# Editing a minibinder against a CdiI immunity protein

The target is a CdiI immunity protein domain-containing protein from Streptomyces.

Target sequence: MAENVQADPRFRNFFRAYLDLERGYENTGHLRRTLWSFRESYVALIRSGFEQIMSDGDFGIAEYERLTDIEFPDRETLHAYLRDMYDYLFGDAPEQPMPPG

Starting binder sequence: SEEEEREAREAIRRILEEIAEAIRRLRRGEDDPSFALLIIAAMAFQAYAIVERYIEDDEEYERLTAEIQRYFRQFKVLRRRVEAEEERRRRRRR

All structures and binding effects described here are computed, not measured.

## Contacts around the target's Arg10, Asn13 and Asp20

The binder's Tyr61, on helix 3, rests against the target's Pro9, Arg10 and Asn13 and hydrogen-bonds to Asn13. If the binder carried Y61F, would its predicted binding get stronger?

No, it is predicted to weaken, and the mutant cannot be placed reliably on the target. Phenylalanine keeps the ring but lacks the hydroxyl, which suggests that the hydrogen bond matters.

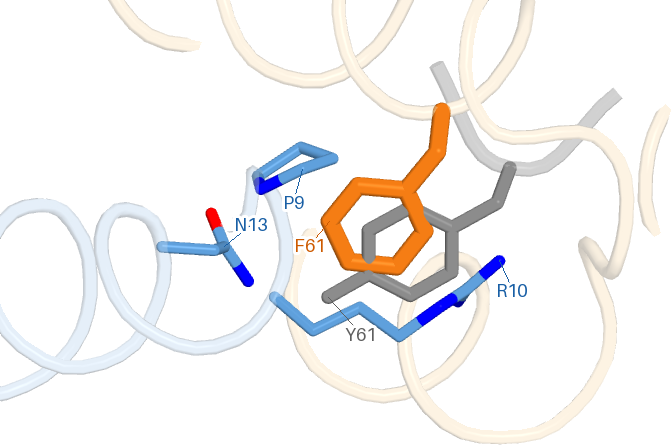
Y61F is shown near the target's Pro9, Arg10 and Asn13, with the old side chain gray, the new one orange and target residues blue. Dashes in these pictures mark polar contacts in a single prediction; only those that persist from model to model count as bonds in the text.

Y61R replaces the same ring with a flexible, positive side chain. True or false: this edit is expected to favor binding.

False; predicted binding falls sharply, and no dependable complex emerges. Arginine probably fits the ring's space poorly and may be repelled by the target's Arg10.

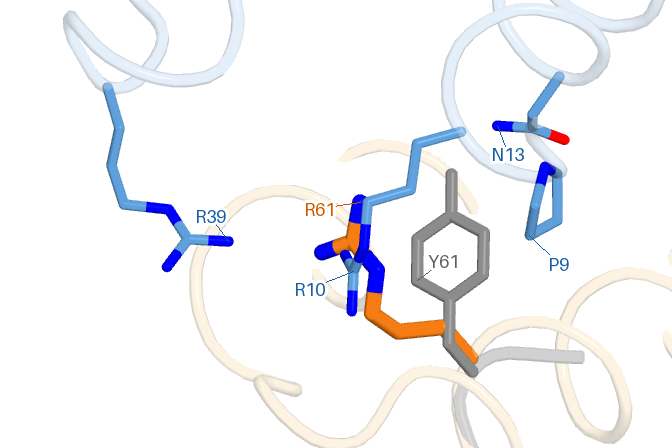
Y61R is overlaid on the earlier pose, beside the target's Pro9, Arg10, Asn13 and Arg39.

On binder helix 2, Glu52 forms a salt bridge with the target's Arg10, makes a backbone hydrogen bond with Arg39 and touches Tyr42. Is the binder improved by E52Y?

It appears not; modelled binding is far worse, and the pose is uncertain. Losing the negative charge and adding a bulky ring could both contribute.

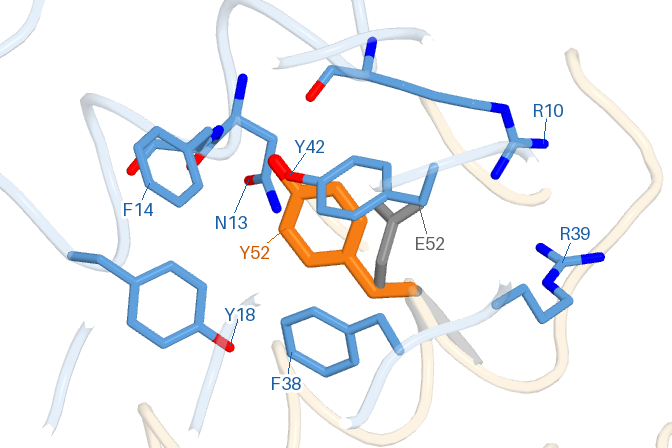
E52Y is overlaid on the earlier pose, among target residues including Arg10, Tyr18, Phe38 and Tyr42.

Lys76, on binder helix 3, forms salt bridges with the target's Asp20 and Asp69. Would K76Q strengthen predicted binding?

No, it is predicted to weaken greatly, with no clear docking position. Glutamine is polar but neutral, so it probably cannot replace a positive charge between two carboxylates.

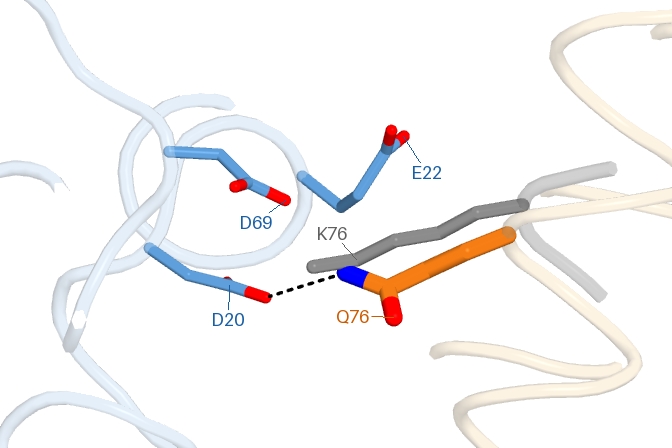
K76Q is shown with the target's Asp20, Glu22 and Asp69.

E52W puts tryptophan where the binder's glutamate meets the target's Arg10, Arg39 and Tyr42. True or false: the predictions favor this mutant.

False; computed binding is much poorer, and its contacts cannot be trusted. Although the target has aromatic residues nearby, a large ring seems a poor substitute for the acid.

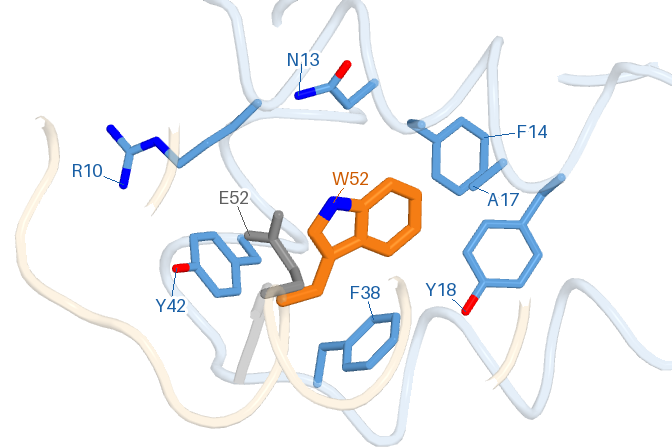
E52W is shown among target residues including Phe14, Tyr18, Phe38 and Tyr42.

E52D keeps the charge that pairs with the target's Arg10 and shortens the side chain by one carbon. Does this improve the binder?

It appears so: predicted binding strengthens, and this mutant becomes the working design. The binder's Asp52 gives up the links to the target's Arg10 and Arg39, stays against Tyr42 and hydrogen-bonds to Asn13. Elsewhere, the binder's Gln69 meets the target's Arg16. The original salt bridge is apparently dispensable, and a shorter acid may let the helices settle more comfortably.

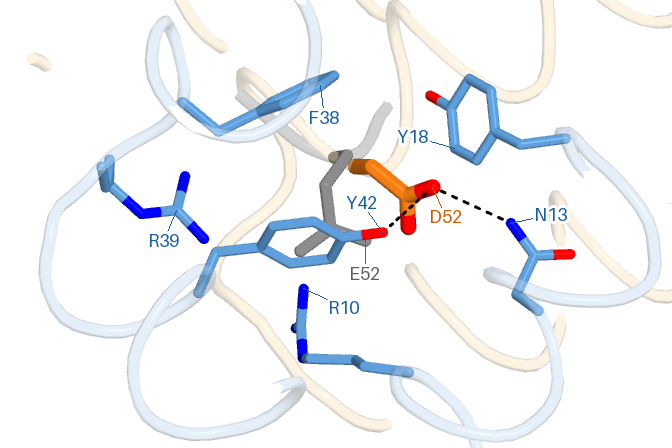
E52D is shown among target residues including Arg10, Asn13, Arg39 and Tyr42.

The binder's Asp52 now contacts the target's Asn13 and Tyr42. If the working design carried D52S, would modelled binding get stronger?

No, it is expected to weaken severely, and the complex is poorly defined. Serine is small and can hydrogen-bond, so those properties alone seem insufficient without the carboxylate.

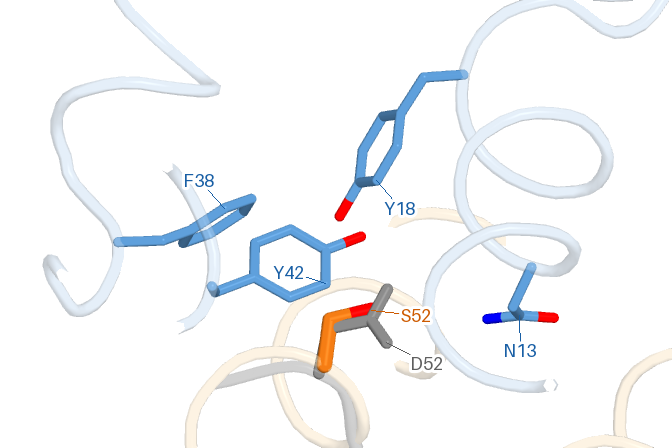
D52S is shown with the target's Asn13, Tyr18, Phe38 and Tyr42.

K76N puts a short amide in place of the binder lysine that bridges the target's Asp20 and Asp69. True or false: this favors predicted binding.

False; the prediction is far worse and gives no reliable arrangement. As with glutamine, the missing charge is a likely cause, and asparagine has even less reach.

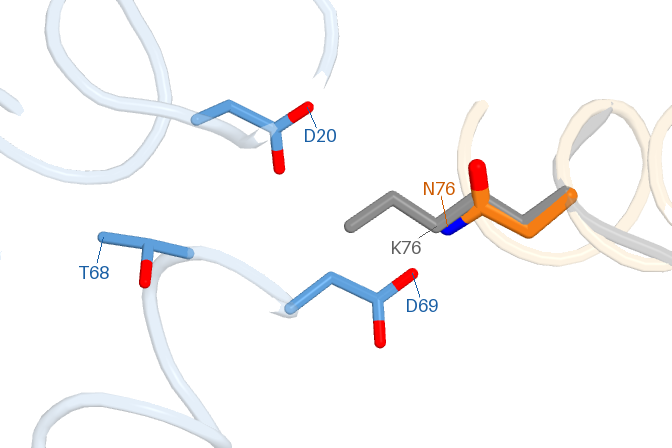
K76N is overlaid on the earlier pose, near the target's Asp20, Thr68 and Asp69.

## The binder loop beside the target's Arg10

Ile55 lies between binder helices 2 and 3, where its backbone hydrogen-bonds to the target's Arg10. Is the working design improved by I55L?

It appears not; predicted binding drops steeply, and the binder's placement becomes doubtful. The contacts do not explain this, since leucine offers the same backbone. Isoleucine's branching may help shape the loop.

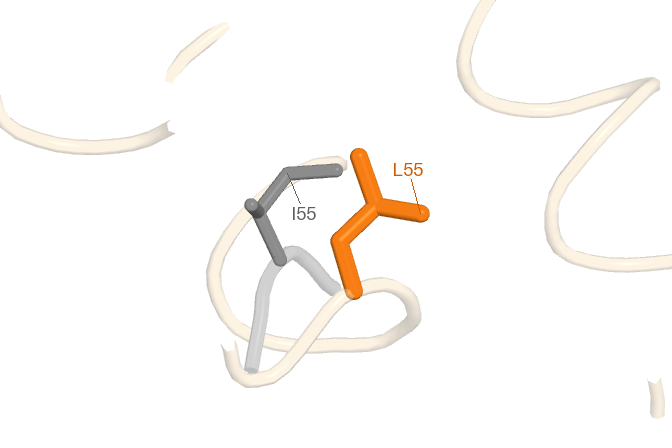
I55L is overlaid on the earlier pose, with no target residue close enough to draw.

I55D places an acid at that same backbone contact with the target's Arg10. Would computed binding get stronger?

No, it comes out much weaker, again without a trustworthy pose. Any attraction to the arginine apparently fails to compensate, consistent with a structural role for isoleucine.

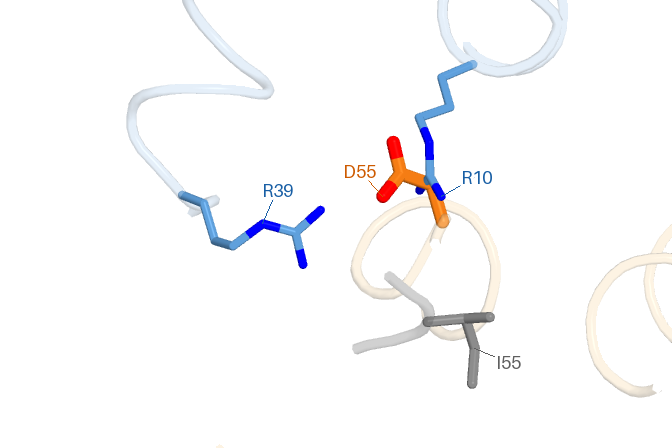
I55D is overlaid on the earlier pose, near the target's Arg10 and Arg39.

## Along binder helix 2

In the working design, Ala49 only grazes the target's Tyr18 and Phe38. True or false: A49L is expected to favor binding.

True; predicted binding improves, and the edit is kept. Leucine nestles against both rings, probably burying hydrophobic surface that alanine leaves open. The binder's Tyr48 and Asp52 also gain contacts with the target's Tyr18, and the binder's Thr65 reaches the target's Asn13.

In exchange, the binder's Phe45 leaves the target's Ala17, its Tyr61 leaves the target's Pro9, and its Asp52 loses the hydrogen bond to the target's Asn13. Aspartate's value therefore seems not to rest on that particular bond.

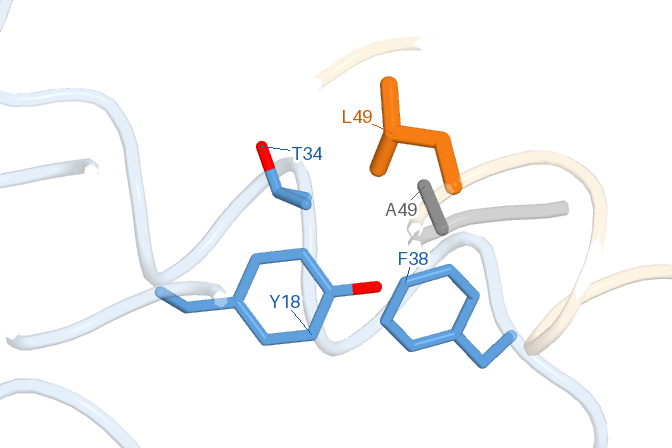
A49L is shown with the target's Tyr18, Thr34 and Phe38.

Two turns earlier, the binder's Ala41 makes only faint contact with the target's Leu21 and Tyr25. Is the binder improved by A41D?

It appears so; modelled binding is stronger, and Asp41 joins the working design. It forms a salt bridge and a backbone hydrogen bond with the target's Arg23. The binder's Phe72 also meets that arginine, while its Lys76 touches the target's Glu22. Giving the arginine a charged partner probably accounts for the gain.

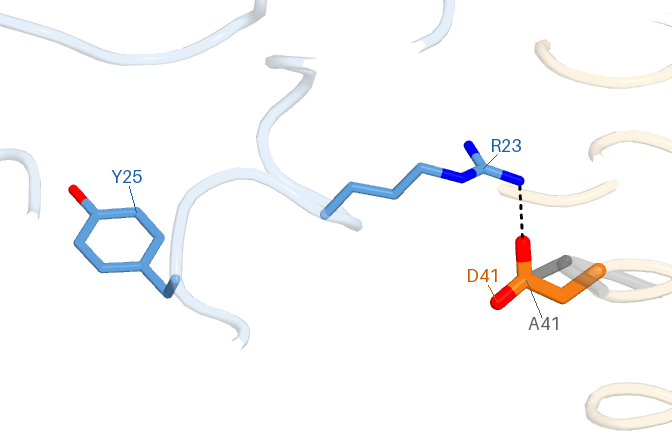
A41D is shown with the target's Arg23 and Tyr25.

## Binder helix 3 and the neighboring position 52

The binder's Lys76 now lies against the target's Glu22 while pairing with Asp20 and Asp69. If the binder carried K76Y, would predicted binding get stronger?

No, it is predicted to be far weaker. Tyrosine loses both salt bridges and merely brushes the target's Leu21 and Glu22. The binder's Phe72 separates from the target's Asp20 and Glu22, and the binder's Asp52 loses a hydrogen bond to the target's Tyr42. Like the amides, a ring seems unable to stand in for the charge.

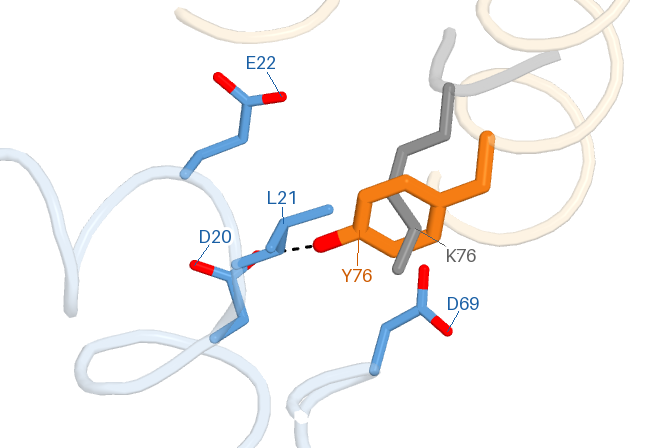
K76Y is shown with the target's Asp20, Leu21, Glu22 and Asp69.

Thr65, on binder helix 3, sits against the target's Asn13. True or false: relative to the working design, T65H favors computed binding.

True, and the edit is carried forward. Histidine keeps the contact and adds a hydrogen bond to Asn13, a plausible source of the predicted gain. The binder's Asp52 also gains a backbone hydrogen bond with the target's Arg39 but loses its hydrogen bond to Tyr42. The binder's Asp41 keeps only its salt bridge to the target's Arg23, and the binder's Tyr61 no longer presses against the target's Asn13, though their hydrogen bond remains.

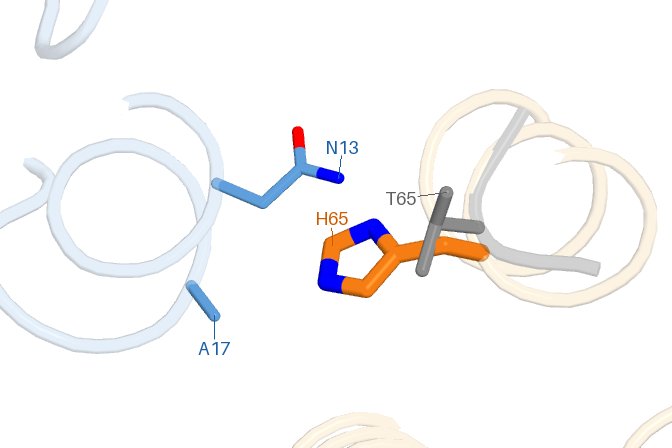
T65H is shown with the target's Asn13 and Ala17.

The binder's Asp52 is now tucked against the target's Tyr18, Phe38 and Tyr42, with hydrogen bonds to Tyr18 and Arg39. Does D52R improve the design?

It appears not; predicted binding worsens greatly, leaving the pose unresolved. Arginine reverses the charge and probably crowds a site that suits a short acid.

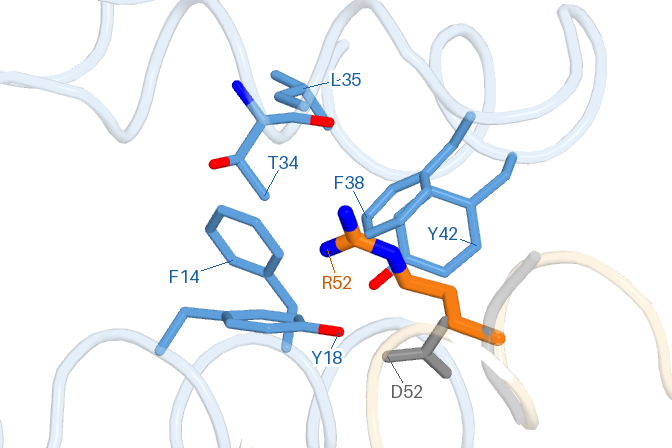
D52R is overlaid on the earlier pose, among target residues including Tyr18, Phe38 and Tyr42.

The binder's Tyr61 leans on the target's Arg10 and hydrogen-bonds to Asn13. Would Y61W make modelled binding stronger?

No, it is predicted to weaken substantially. Tryptophan touches the target's Pro9, Arg10 and Asn13 but lacks the hydrogen bond. The binder's Asp41 regains its backbone bond with the target's Arg23, while the binder's Asp52 loses its own with the target's Arg39. Broader contact apparently cannot replace tyrosine's shape and hydroxyl.

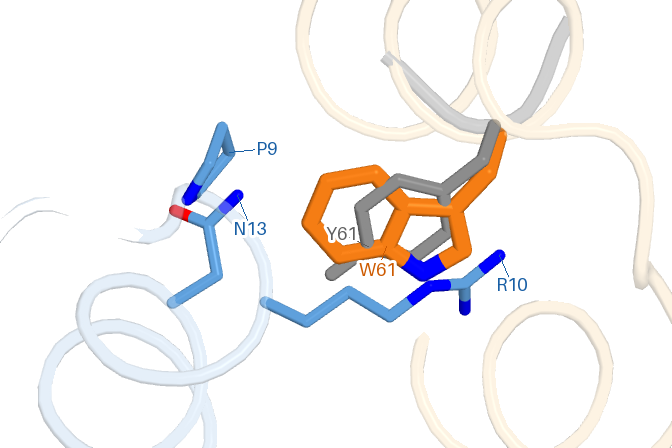
Y61W is shown with the target's Pro9, Arg10 and Asn13.

D52S comes up again, now with Asp41, Leu49 and His65 in the binder, and with Asp52 contacting the target's Tyr18, Phe38, Arg39 and Tyr42. True or false: in this setting, serine favors predicted binding.

False; the prediction is much worse, with no credible placement. Serine fares badly in both backgrounds, which strengthens the inference that the carboxylate matters.

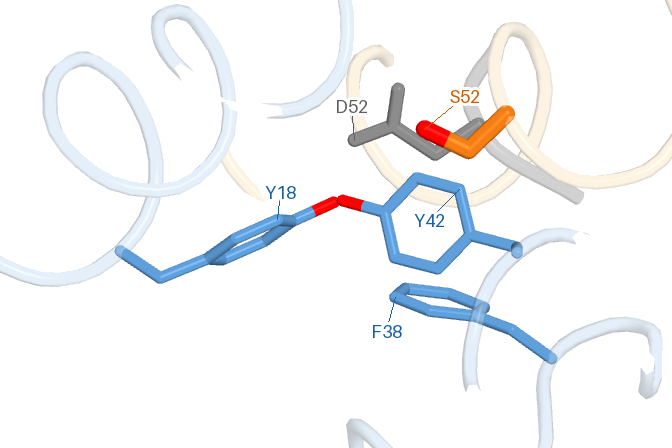
D52S is overlaid on the earlier pose, near the target's Tyr18, Phe38 and Tyr42.

## The whole interface

The best design carries A41D, A49L, E52D and T65H. It is predicted to bind far better than the starting binder, and its interface is modelled with confidence.

Final binder sequence: SEEEEREAREAIRRILEEIAEAIRRLRRGEDDPSFALLIIDAMAFQAYLIVDRYIEDDEEYERLHAEIQRYFRQFKVLRRRVEAEEERRRRRRR

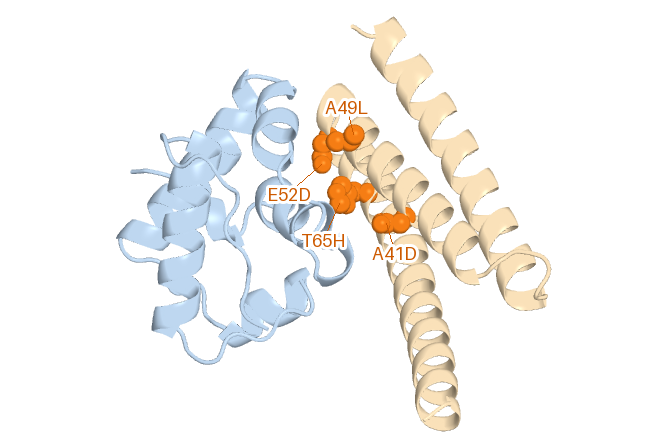
The final complex is shown with the target pale blue, the binder pale orange and the side chains that differ from the start as orange spheres.

On binder helix 2, the predictions favor an acid at 41 for the target's Arg23, a hydrophobic leucine at 49 for its Tyr18 and Phe38, and a short acid at 52 beside its Tyr18, Arg39 and Tyr42. In the binder's loop, they favor keeping Ile55. On helix 3, they favor tyrosine at 61 and histidine at 65, both hydrogen-bonding to the target's Asn13, and a positive lysine at 76 between its Asp20 and Asp69.

Other modelled contacts are untested by edits. The binder's Phe45, Tyr48, Phe72 and Phe75 supply aromatic surface, while its Asp58, Arg79 and Arg80 pair with the target's Arg10, Glu22 and Asp69, respectively.

The predictions argue against rings, serine or arginine at binder position 52, neutral residues at 76, leucine or aspartate at 55, and phenylalanine, arginine or tryptophan at 61. Overall, they favor preserving the charges at 52 and 76 while giving lightly engaged positions side chains that complement the nearby target surface.